The chemical problem on this face of the glutaminase from Geodia barretti is that greasy and charged groups sit side by side. Helices display leucines and alanines among arginines and glutamates, while the neighbouring loops offer prolines, serines and exposed backbone. A binder has to cover nonpolar surface without stripping water from polar groups that it cannot satisfy.

The target sequence, possibly one domain of the enzyme, is: MTEPTRFEPVRSPSSPRIGVLALQGSFALHTAVLQRLGIEAVEVRRTPALDGLDGLIIPGGESSTMLKFLLEEDLFEPLRTFHQRGGALYGTCAGTILLARAVQNPAQQSLALLDIEIQRNGYGRQLESHLGATPCPELGEPDLPLVMIRAPIISATGADVHVLAKWRGQPAFVREGRVLATTFHPELTTDTRIHAYFLEVAACIR

The starting binder is a nanobody (VHH): QVQLQESGGGLVQAGGSLRLSCAASGNIDNLVLMGWYRQAPGKEREFVAAIFLLGSTNYADSVKGRFTISRDNAKNTVYLQMNSLKPEDTAVYYCASGGGKYWGQGTQVTVSS

Modelled complex:
Amino acid sequence: MTEPTRFEPVRSPSSPRIGVLALQGSFALHTAVLQRLGIEAVEVRRTPALDGLDGLIIPGGESSTMLKFLLEEDLFEPLRTFHQRGGALYGTCAGTILLARAVQNPAQQSLALLDIEIQRNGYGRQLESHLGATPCPELGEPDLPLVMIRAPIISATGADVHVLAKWRGQPAFVREGRVLATTFHPELTTDTRIHAYFLEVAACIR
Amino acid sequence: QVQLQESGGGLVQAGGSLRLSCAASGNIDNLVLMGWYRQAPGKEREFVAAIFLLGSTNYADSVKGRFTISRDNAKNTVYLQMNSLKPEDTAVYYCASGGGKYWGQGTQVTVSS
């Protein structure tokens, strides 16, 4: 393991190396956002693709299907190891479900790398799309656009989880250390600030 | 493809100031990390300053307190304000993306005594 990256480096900073989990769901949308930020993402389907990455995005999609693929491809434990060695993680929607310590309604196994409890069927039986905006002081102006599509609900957060934005009183954008999570889909908007924030976390400057 | 265009170089007396600009264009919204490097005659290119999209900055020790990097994301432009210039700051200044994938053509800064 190389020495940890410092905020005031002796050498010039470099862009972080970022992967996007490409087993199921909307991984191509995340790759497109990263491209707009000048980052060429690695599509991760197998464990060796994790080598040398500073961060990994776990996209939205179907969490039970993604979990099945993680287990079948022997990626479940390697992703946990990636984080234990200092890798940064960002989950959106289904990806947030996979990161949560506790998954309910219905219950599901998870990577358990983010100290939250999450409800998979957060808005009941109705399929809902929400378009809105919410303040996010960490990211400044303008308000953060929200695209929610059958979004899960974060029902509890642990003591070390920072809530960066809320929607209708519920946490929607959270951080614990080097783990970031949204219940909404920034990859479906033109606002790239959440991805840029994740890149700074992965580069160890936040 | 991304193109970087520097401007603002020139001749200035020691103690003076200059402001460099670097406009990025191409098939991108904003580069997440942009910076300035410089190369004096007979020397290796060296890091000067960098700025992330959300405003975090880094500076070489030789310029801290004298140079300020900033950006205007709406214009996709990065600036280097250079104050208290010294003859040792004479160099060609280059704008670059993070990791050095894209480079500008360079702009000459000459500081006379």
């Amino acid at each position: 393991m190389t020495e940890p990256t410092r905020f005031e480096p002796v050498r010039s900073p470099s862009s972080p190396r970022i992967g996007v989990l490409a087993l199921q769901g909307s991984f191509a949308l995340h790759t497109a956002v990263l491209q707009r930020l000048g980052i060429e993402a690695v599509e991760v389907r197998r464990t060796p693709a994790l080598d040398g990455l500073d961060g990994l995005i776990i996209p939205g999609g179907e969490s039970s299907t993604m979990l099945k693929f993680l287990l079948e491809e022997d990626l479940f434990e390697p992703l946990r190891t990636f984080h234990q060695r200092g890798g940064a993680l960002y989950g959106t929607c289904a990806g947030t479900i996979l990161l949560a310590r506790a998954v309910q309604n219905p219950a599901q196994q998870s990577l358990a790398l983010l100290d939250i409890e999450i409800q998979r069927n957060g808005y009941g039986r109705q399929l809902e799309s929400h378009l809105g905006a919410t303040p996010c002081p960490e990211l400044g102006e303008p308000d953060l656009p929200l695209v929610m599509i059958r979004a899960p609900i974060i029902s509890a957060t642990g003591a070390d989880v920072h809530v960066l934005a809320k929607w209708r009183g519920q946490p929607a954008f959270v951080r614990e250390g080097r783990v970031l999570a949204t219940t909404f889909h920034p990859e479906l908007t033109t606002d790239t600030r959440i991805h840029a924030y994740f890149l700074e976390v992965a580069a160890c400057i936040r | 493809q991304v193109q970087l265009q520097e401007s603002g170089g020139g001749l200035v007396q020691a103690g003076g100031s200059l402001r460099l600009s670097c406009a990025a264009s191409g098939n991108i919204d904003n580069l997440v990390l942009m910076g300035w490097y410089r190369q004096a005659p007979g020397k290796e290119r060296e890091f000067v300053a960098a700025i992330f999209l959300l405003g975090s900055t880094n500076y070489a020790d030789s310029v801290k307190g004298r140079f300020t990097i900033s950006r205007d994301n709406a214009k996709n432009t990065v600036y280097l304000q250079m104050n208290s210039l010294k003859p040792e700051d004479t160099a060609v200044y280059y704008c670059a993306s993070g990791g050095g994938k894209y480079w500008g053509q360079g702009t000459q800064v000459t500081v006379s005594s």

Every complex here is modelled and every binding outcome is predicted from those models, with nothing measured. Numbering runs sequentially along each chain and follows no antibody scheme.

At the start, the binder's CDR1 hydrogen bonds to the backbone of target R36 and L37, CDR2 lies against the helix carrying target E200, and framework Y37 and F47 meet the target's N-terminal loop. Each mutant is made from, and compared with, the best design so far, which I call the working design.

In this binder, V32F/N58Y/K101N is predicted to boost binding. In CDR1, V32 rests against target I39 and L199. The phenylalanine keeps those contacts and the backbone hydrogen bond to target L37, and also reaches P16, A196 and E200, a plausible fit for a large nonpolar ring. In CDR2, Y58 adds target I205 to the existing contact with P13. In CDR3, K101 only grazes target E40, and N101 has no consistent partner. Binder L54 and S56 lose their hydrogen bonds to target E200. No single change can take the credit, and all three enter the working design.

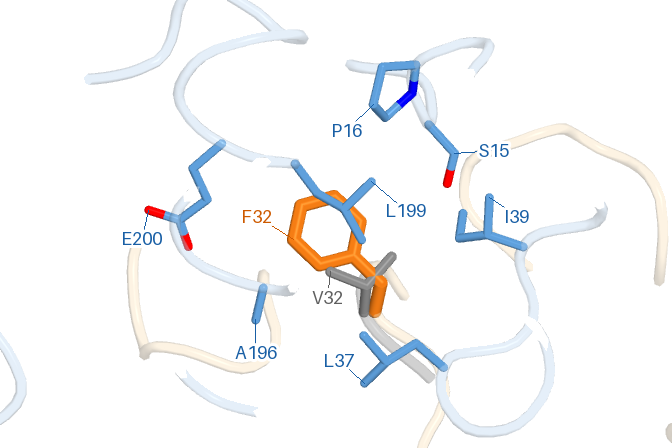
V32F is shown with the old side chain in gray, the new one in orange, and target residues including P16, I39, A196 and L199 in blue. The close-ups each come from a single predicted structure, whose polar contacts are dashed; the description keeps to bonds found in a majority of the models.

In the presence of L31F/F52N/L54M, predicted binding appears greatly diminished. L31 in CDR1 is marginal to the interface, but in CDR2, F52 covers target P13, E200 and I205, and L54 sits against A196, Y197 and E200. The mutant cannot be placed reliably, so its contacts are unknown. Trading the F52 ring for a small amide is a reasonable suspect, though it is not tested separately. The working design stays.

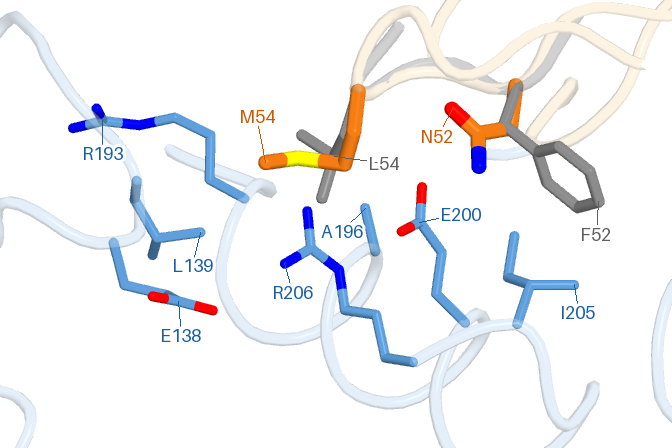
L54M and F52N are overlaid on the earlier pose, near target L139, A196, E200 and I205.

Set against the working design, L54N comes out far worse in predicted binding. Leucine supplies a nonpolar surface to target A196, Y197 and E200, whereas the asparagine mutant has no dependable pose. The two side chains are similar in size, which suggests that polarity is the trouble: an amide would give up water here with little in return.

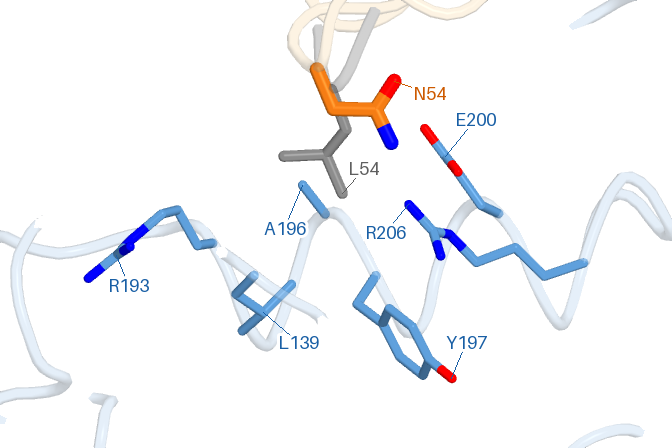
L54N is superimposed on the earlier pose beside target A196, Y197 and E200.

With F52L/S56W/G98R, modelled binding weakens sharply. The changes remove the F52 ring from target P13, E200 and I205 and add bulk at two lightly touching positions, S56 in CDR2 near target E200 and G98 in CDR3 near target P13 to S15. Lost packing or crowding could be responsible, but there is no trustworthy complex to distinguish them. None is kept.

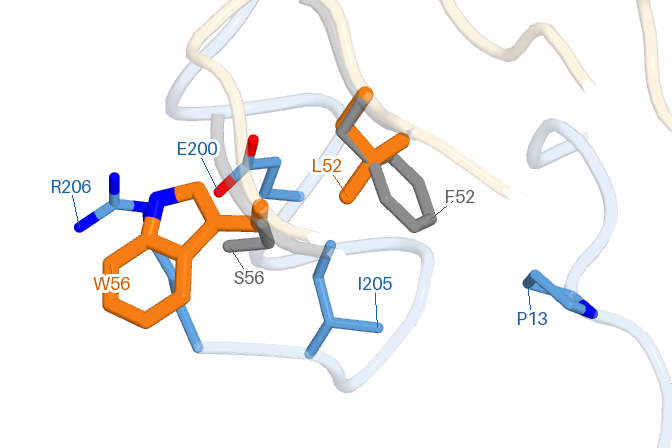
F52L and S56W are laid onto the earlier pose with target P13, E200, I205 and R206.

What S56D is expected to do to binding, relative to the working design, is reduce it severely. The serine just brushes target E200 and I205, and the mutant yields no convincing pose. A likely reason is repulsion between the new carboxylate and target E200. Even a residue that hardly makes contact can be restricted in the charge it carries.

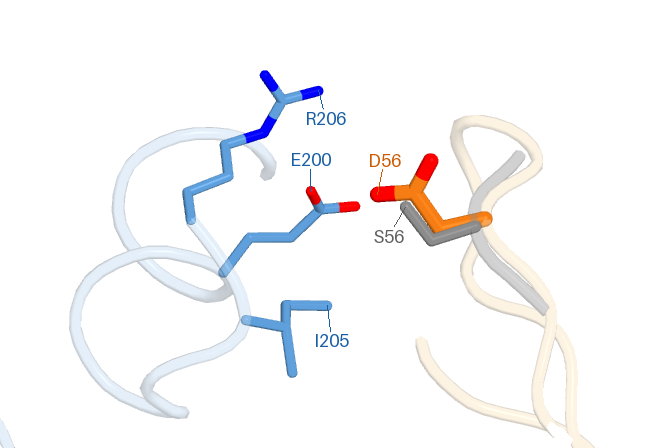
S56D is placed on the earlier pose next to target E200, I205 and R206.

For mutant N30L, predicted affinity is much lower than for the working design. N30 in CDR1 makes a backbone-to-backbone hydrogen bond with target R36, and with leucine the binder's placement becomes uncertain. Leucine has the same backbone groups, so that contact does not explain the loss. Asparagine may help CDR1 hold the shape this pose needs, and it stays in the working design.

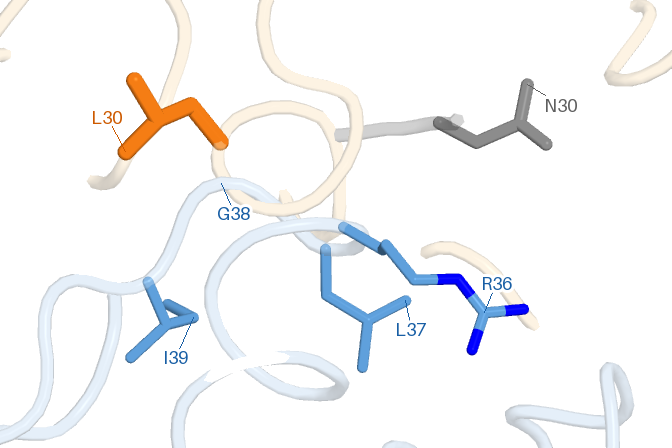
N30L is overlaid on the earlier pose alongside target R36, L37, G38 and I39.

In this binder, G99N boosts computed binding. G99 in CDR3 only skims target S15, while the asparagine hydrogen bonds to the backbone of target G38. Loops often leave backbone groups free, and a short amide that can donate or accept a hydrogen bond suits them well. N99 joins the working design.

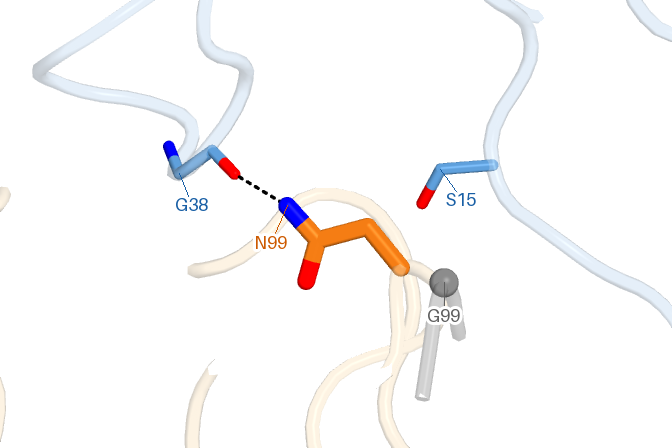
G99N is shown with target S15 and G38.

In the presence of G98E, modelled binding appears diminished. In the working design, G98 now shares a backbone hydrogen bond with target S15. The glutamate instead leans on target I39, the binder shifts, and binder N99 picks up the S15 backbone. The exchange apparently does not pay, perhaps because glycine lets CDR3 approach the loop more closely. G98 stays.

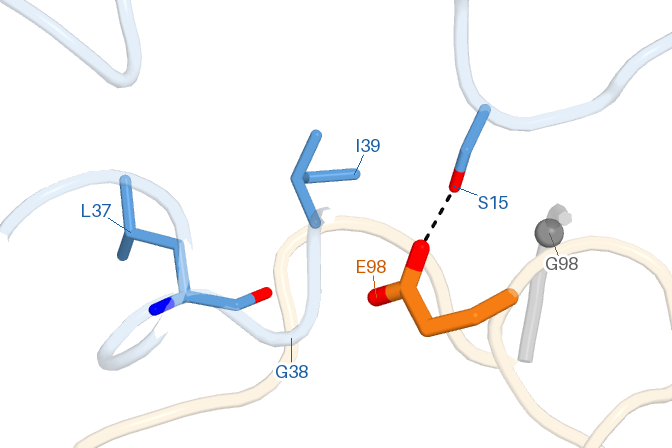
G98E is shown among target S15, L37, G38 and I39.

Compared with the working design, F32Y is predicted to bind far worse. The phenylalanine nestles among target P16, A196, L199 and E200, and the tyrosine mutant has no reliable placement. Since the only addition is a hydroxyl, I infer that this largely nonpolar spot lacks either the room or a hydrogen bond partner for it.

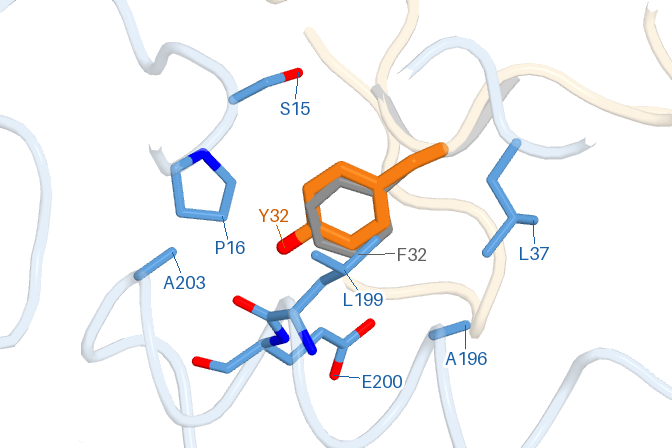
F32Y is superimposed on the earlier pose amid target P16, A196, L199 and E200.

With N101K, predicted binding improves. This restores the original CDR3 lysine, which forms a salt bridge with target E40 where the asparagine has no lasting contact. It also suggests that K101N was a passenger, or even a cost, in the earlier triple mutant. K101 is carried forward.

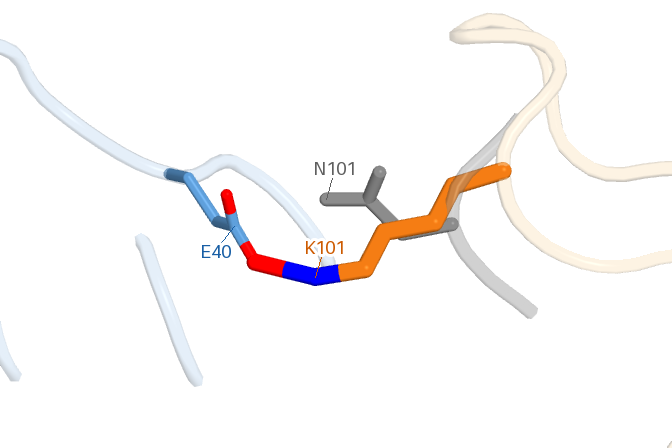
N101K is shown with target E40.

What L54F does to computed binding is reduce it greatly. The ring touches the same target residues as leucine, A196, Y197 and E200, so it gains no new partner. Meanwhile binder N30 loses its backbone bond to target R36, and binder F32 loses target A196. The larger side chain seems to fit this pose only at the expense of CDR1, and the working design is unchanged.

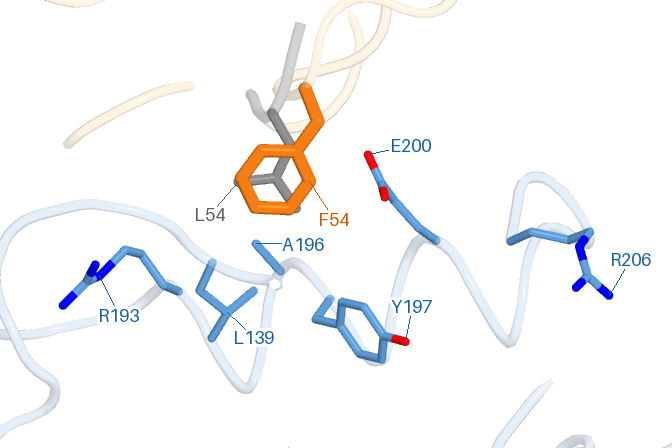
L54F is shown against target L139, R193, A196, Y197 and E200.

Mutant L54D has a far lower predicted affinity than the working design. It replaces the leucine lying on target A196, Y197 and E200 with a carboxylate, and no credible pose results. As with asparagine, burying a polar group is probably costly, and here it would also face the like charge of target E200.

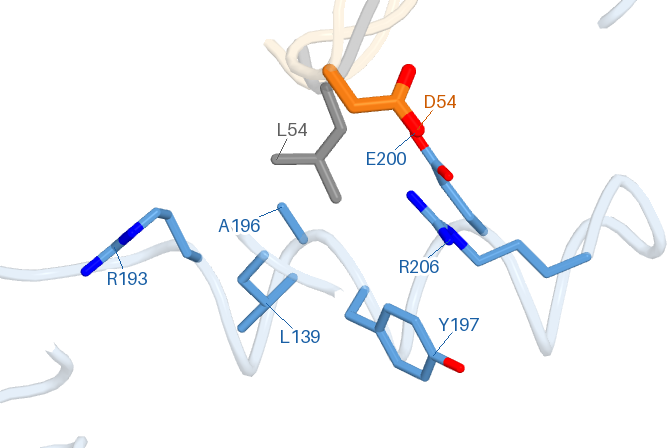
L54D is laid onto the earlier pose near target R193, A196, Y197 and E200.

In this binder, Y58K is expected to boost binding. By this point the CDR2 tyrosine contacts only target P13, and lysine does the same, so the contacts do not explain the gain. Lysine can pack with its methylene groups while leaving its charge in water, which may be adequate here. K58 goes into the working design.

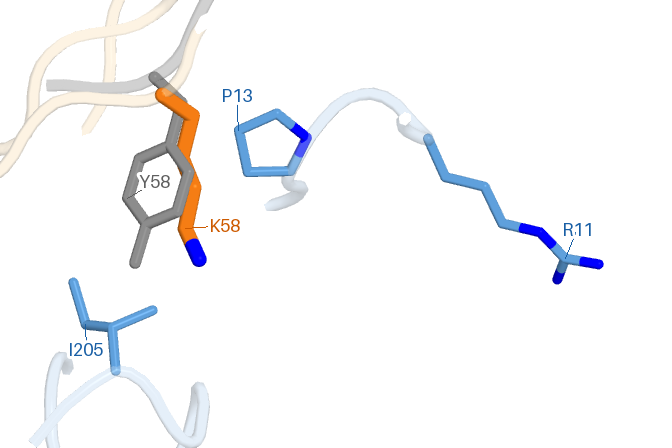
Y58K is shown with target R11, P13 and I205.

In the presence of N30L/L54F, predicted binding appears enhanced, although each change alone was very damaging in an earlier working design. The pose shifts. L30 gives up the backbone bond to target R36 and only brushes that region. F54 keeps the leucine's partners, target A196, Y197 and E200, adds L139 and R193, and bonds to E200 through its backbone. Binder D29 moves from target R36 to T192, and binder F32 trades target P16 for packing against L37.

My reading is that releasing the CDR1 anchor lets the binder settle where the larger ring fits, while the ring makes the release worthwhile. K58 was absent from both single mutants, so it may contribute too. Both changes are carried forward.

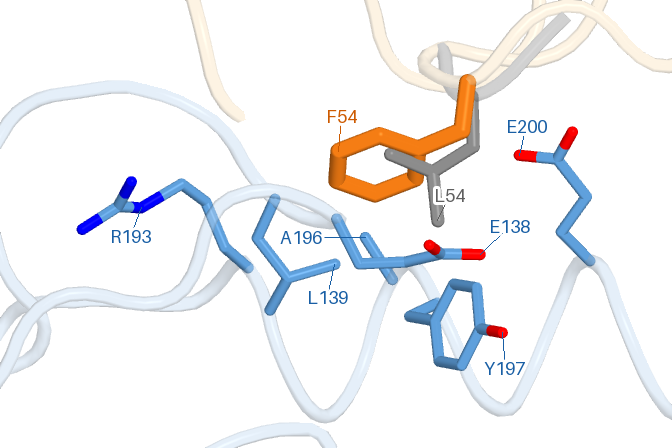
L54F is shown with the old binder laid onto the new pose, near target L139, R193, A196, Y197 and E200.

Against this working design, D29L comes out far worse in modelled binding. The CDR1 aspartate sits against target T192 and hydrogen bonds to it. Leucine cannot make that side-chain bond and lies on target R36 instead. Across the interface, binder N99 loses its hold on target R11, S12 and S15, suggesting that D29 helps set the angle of the whole binder. D29 stays.

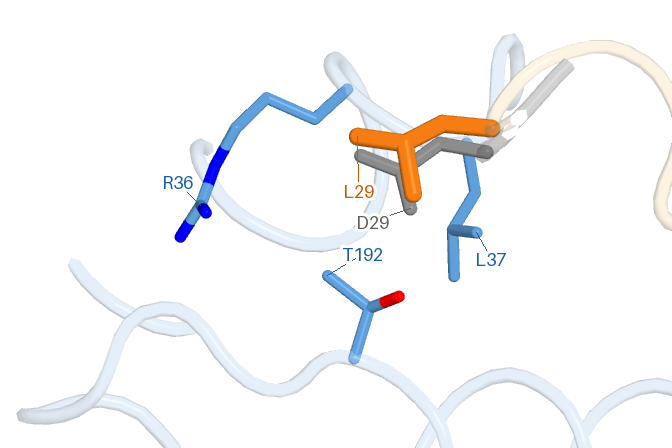
D29L is shown with target R36, L37 and T192.

With K101R, predicted binding holds about steady. In the shifted pose, K101 no longer pairs with target E40 and merely grazes T5 and P9. Arginine rests on target P9, and binder Y94 and G104 gain contacts with target T5. These additions bring no clear benefit, so the working design keeps its lysine.

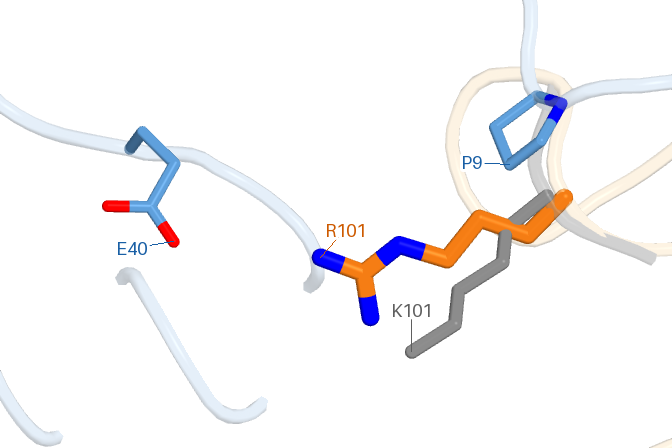
K101R is shown with target P9 and E40.

What D29N/F54G does to expected binding is reduce it drastically. N29 still hydrogen bonds to target T192, though it no longer packs there. G54 retains the backbone bond to target E200 but loses all the ring's packing, from L139 through to E200. Binder Y37, Y94 and N99 also lose contacts with the target's N-terminal loop. The missing ring is the likelier cause, but the changes are not separated, and neither is kept.

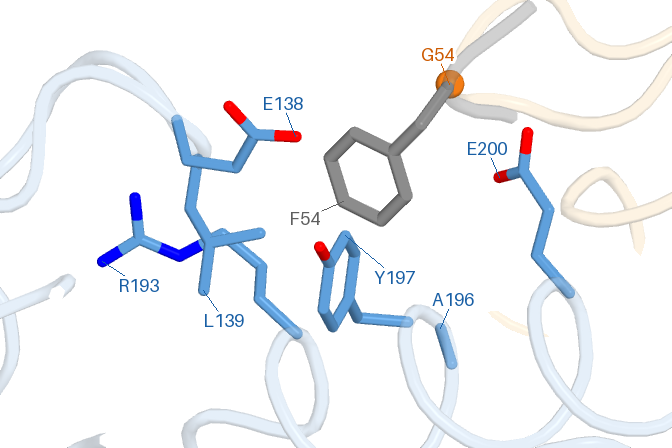
F54G is shown facing target L139, R193, A196, Y197 and E200.

For mutant F32P, computed affinity is lower than for the working design. Proline keeps target L37 and L199 but does not reach I39 or A196. Binder F52 gains target P16 and L199 while leaving S14, and binder D29 loses target T192. Proline probably covers too little of the patch and may also reshape CDR1, so F32 stays.

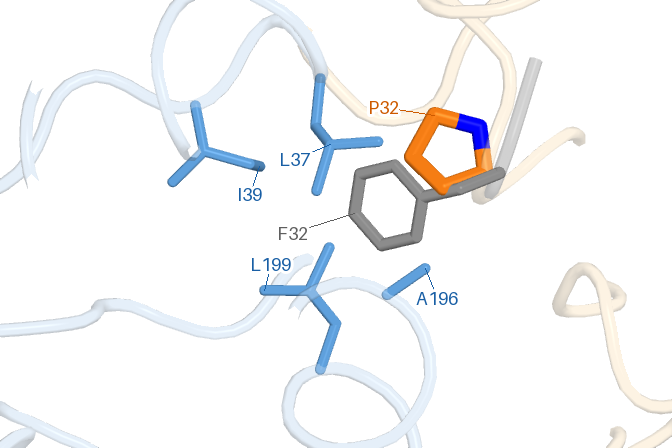
F32P is shown with target L37, I39, A196 and L199.

The best design overall carries N30L/V32F/L54F/N58K/G99N. It has a confidently modelled interface and is predicted to bind far better than the starting nanobody.

Its sequence is: QVQLQESGGGLVQAGGSLRLSCAASGNIDLLFLMGWYRQAPGKEREFVAAIFLFGSTKYADSVKGRFTISRDNAKNTVYLQMNSLKPEDTAVYYCASGNGKYWGQGTQVTVSS

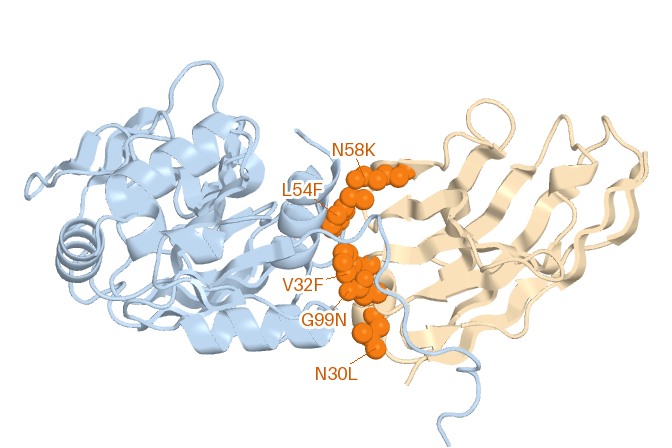
The whole final complex has the target in pale blue and the binder in pale orange, with side chains that differ from the start as orange spheres.

For this target, the predictions favor a core of nonpolar rings on the helices. Binder F32 covers target L37, I39, A196 and L199, and binder F54 covers target L139, R193, A196, Y197 and E200, although F54 pays off only in the shifted pose seen with L30 and K58. Binder F52 lies on target S14, E200, A203 and C204, but its contribution is never isolated.

Around that core, they favor small or polar residues that can hydrogen bond: binder D29 to target T192, S56 to target E200, and N99 to target S12 and S15. Lysine suits binder position 58, where it ends up bonding to the backbone of target A203, while position 101 accepts lysine or arginine. The framework also takes part, with Y37 and F47 on target P13 and R45, Y94 and W103 around target F7.

The predictions argue against a hydroxyl or a proline at binder position 32, small polar side chains at 54, acids at 56 or 98, and leucine in place of D29. They also favor judging positions 30 and 54 together, since what fits at one appears to depend on the other.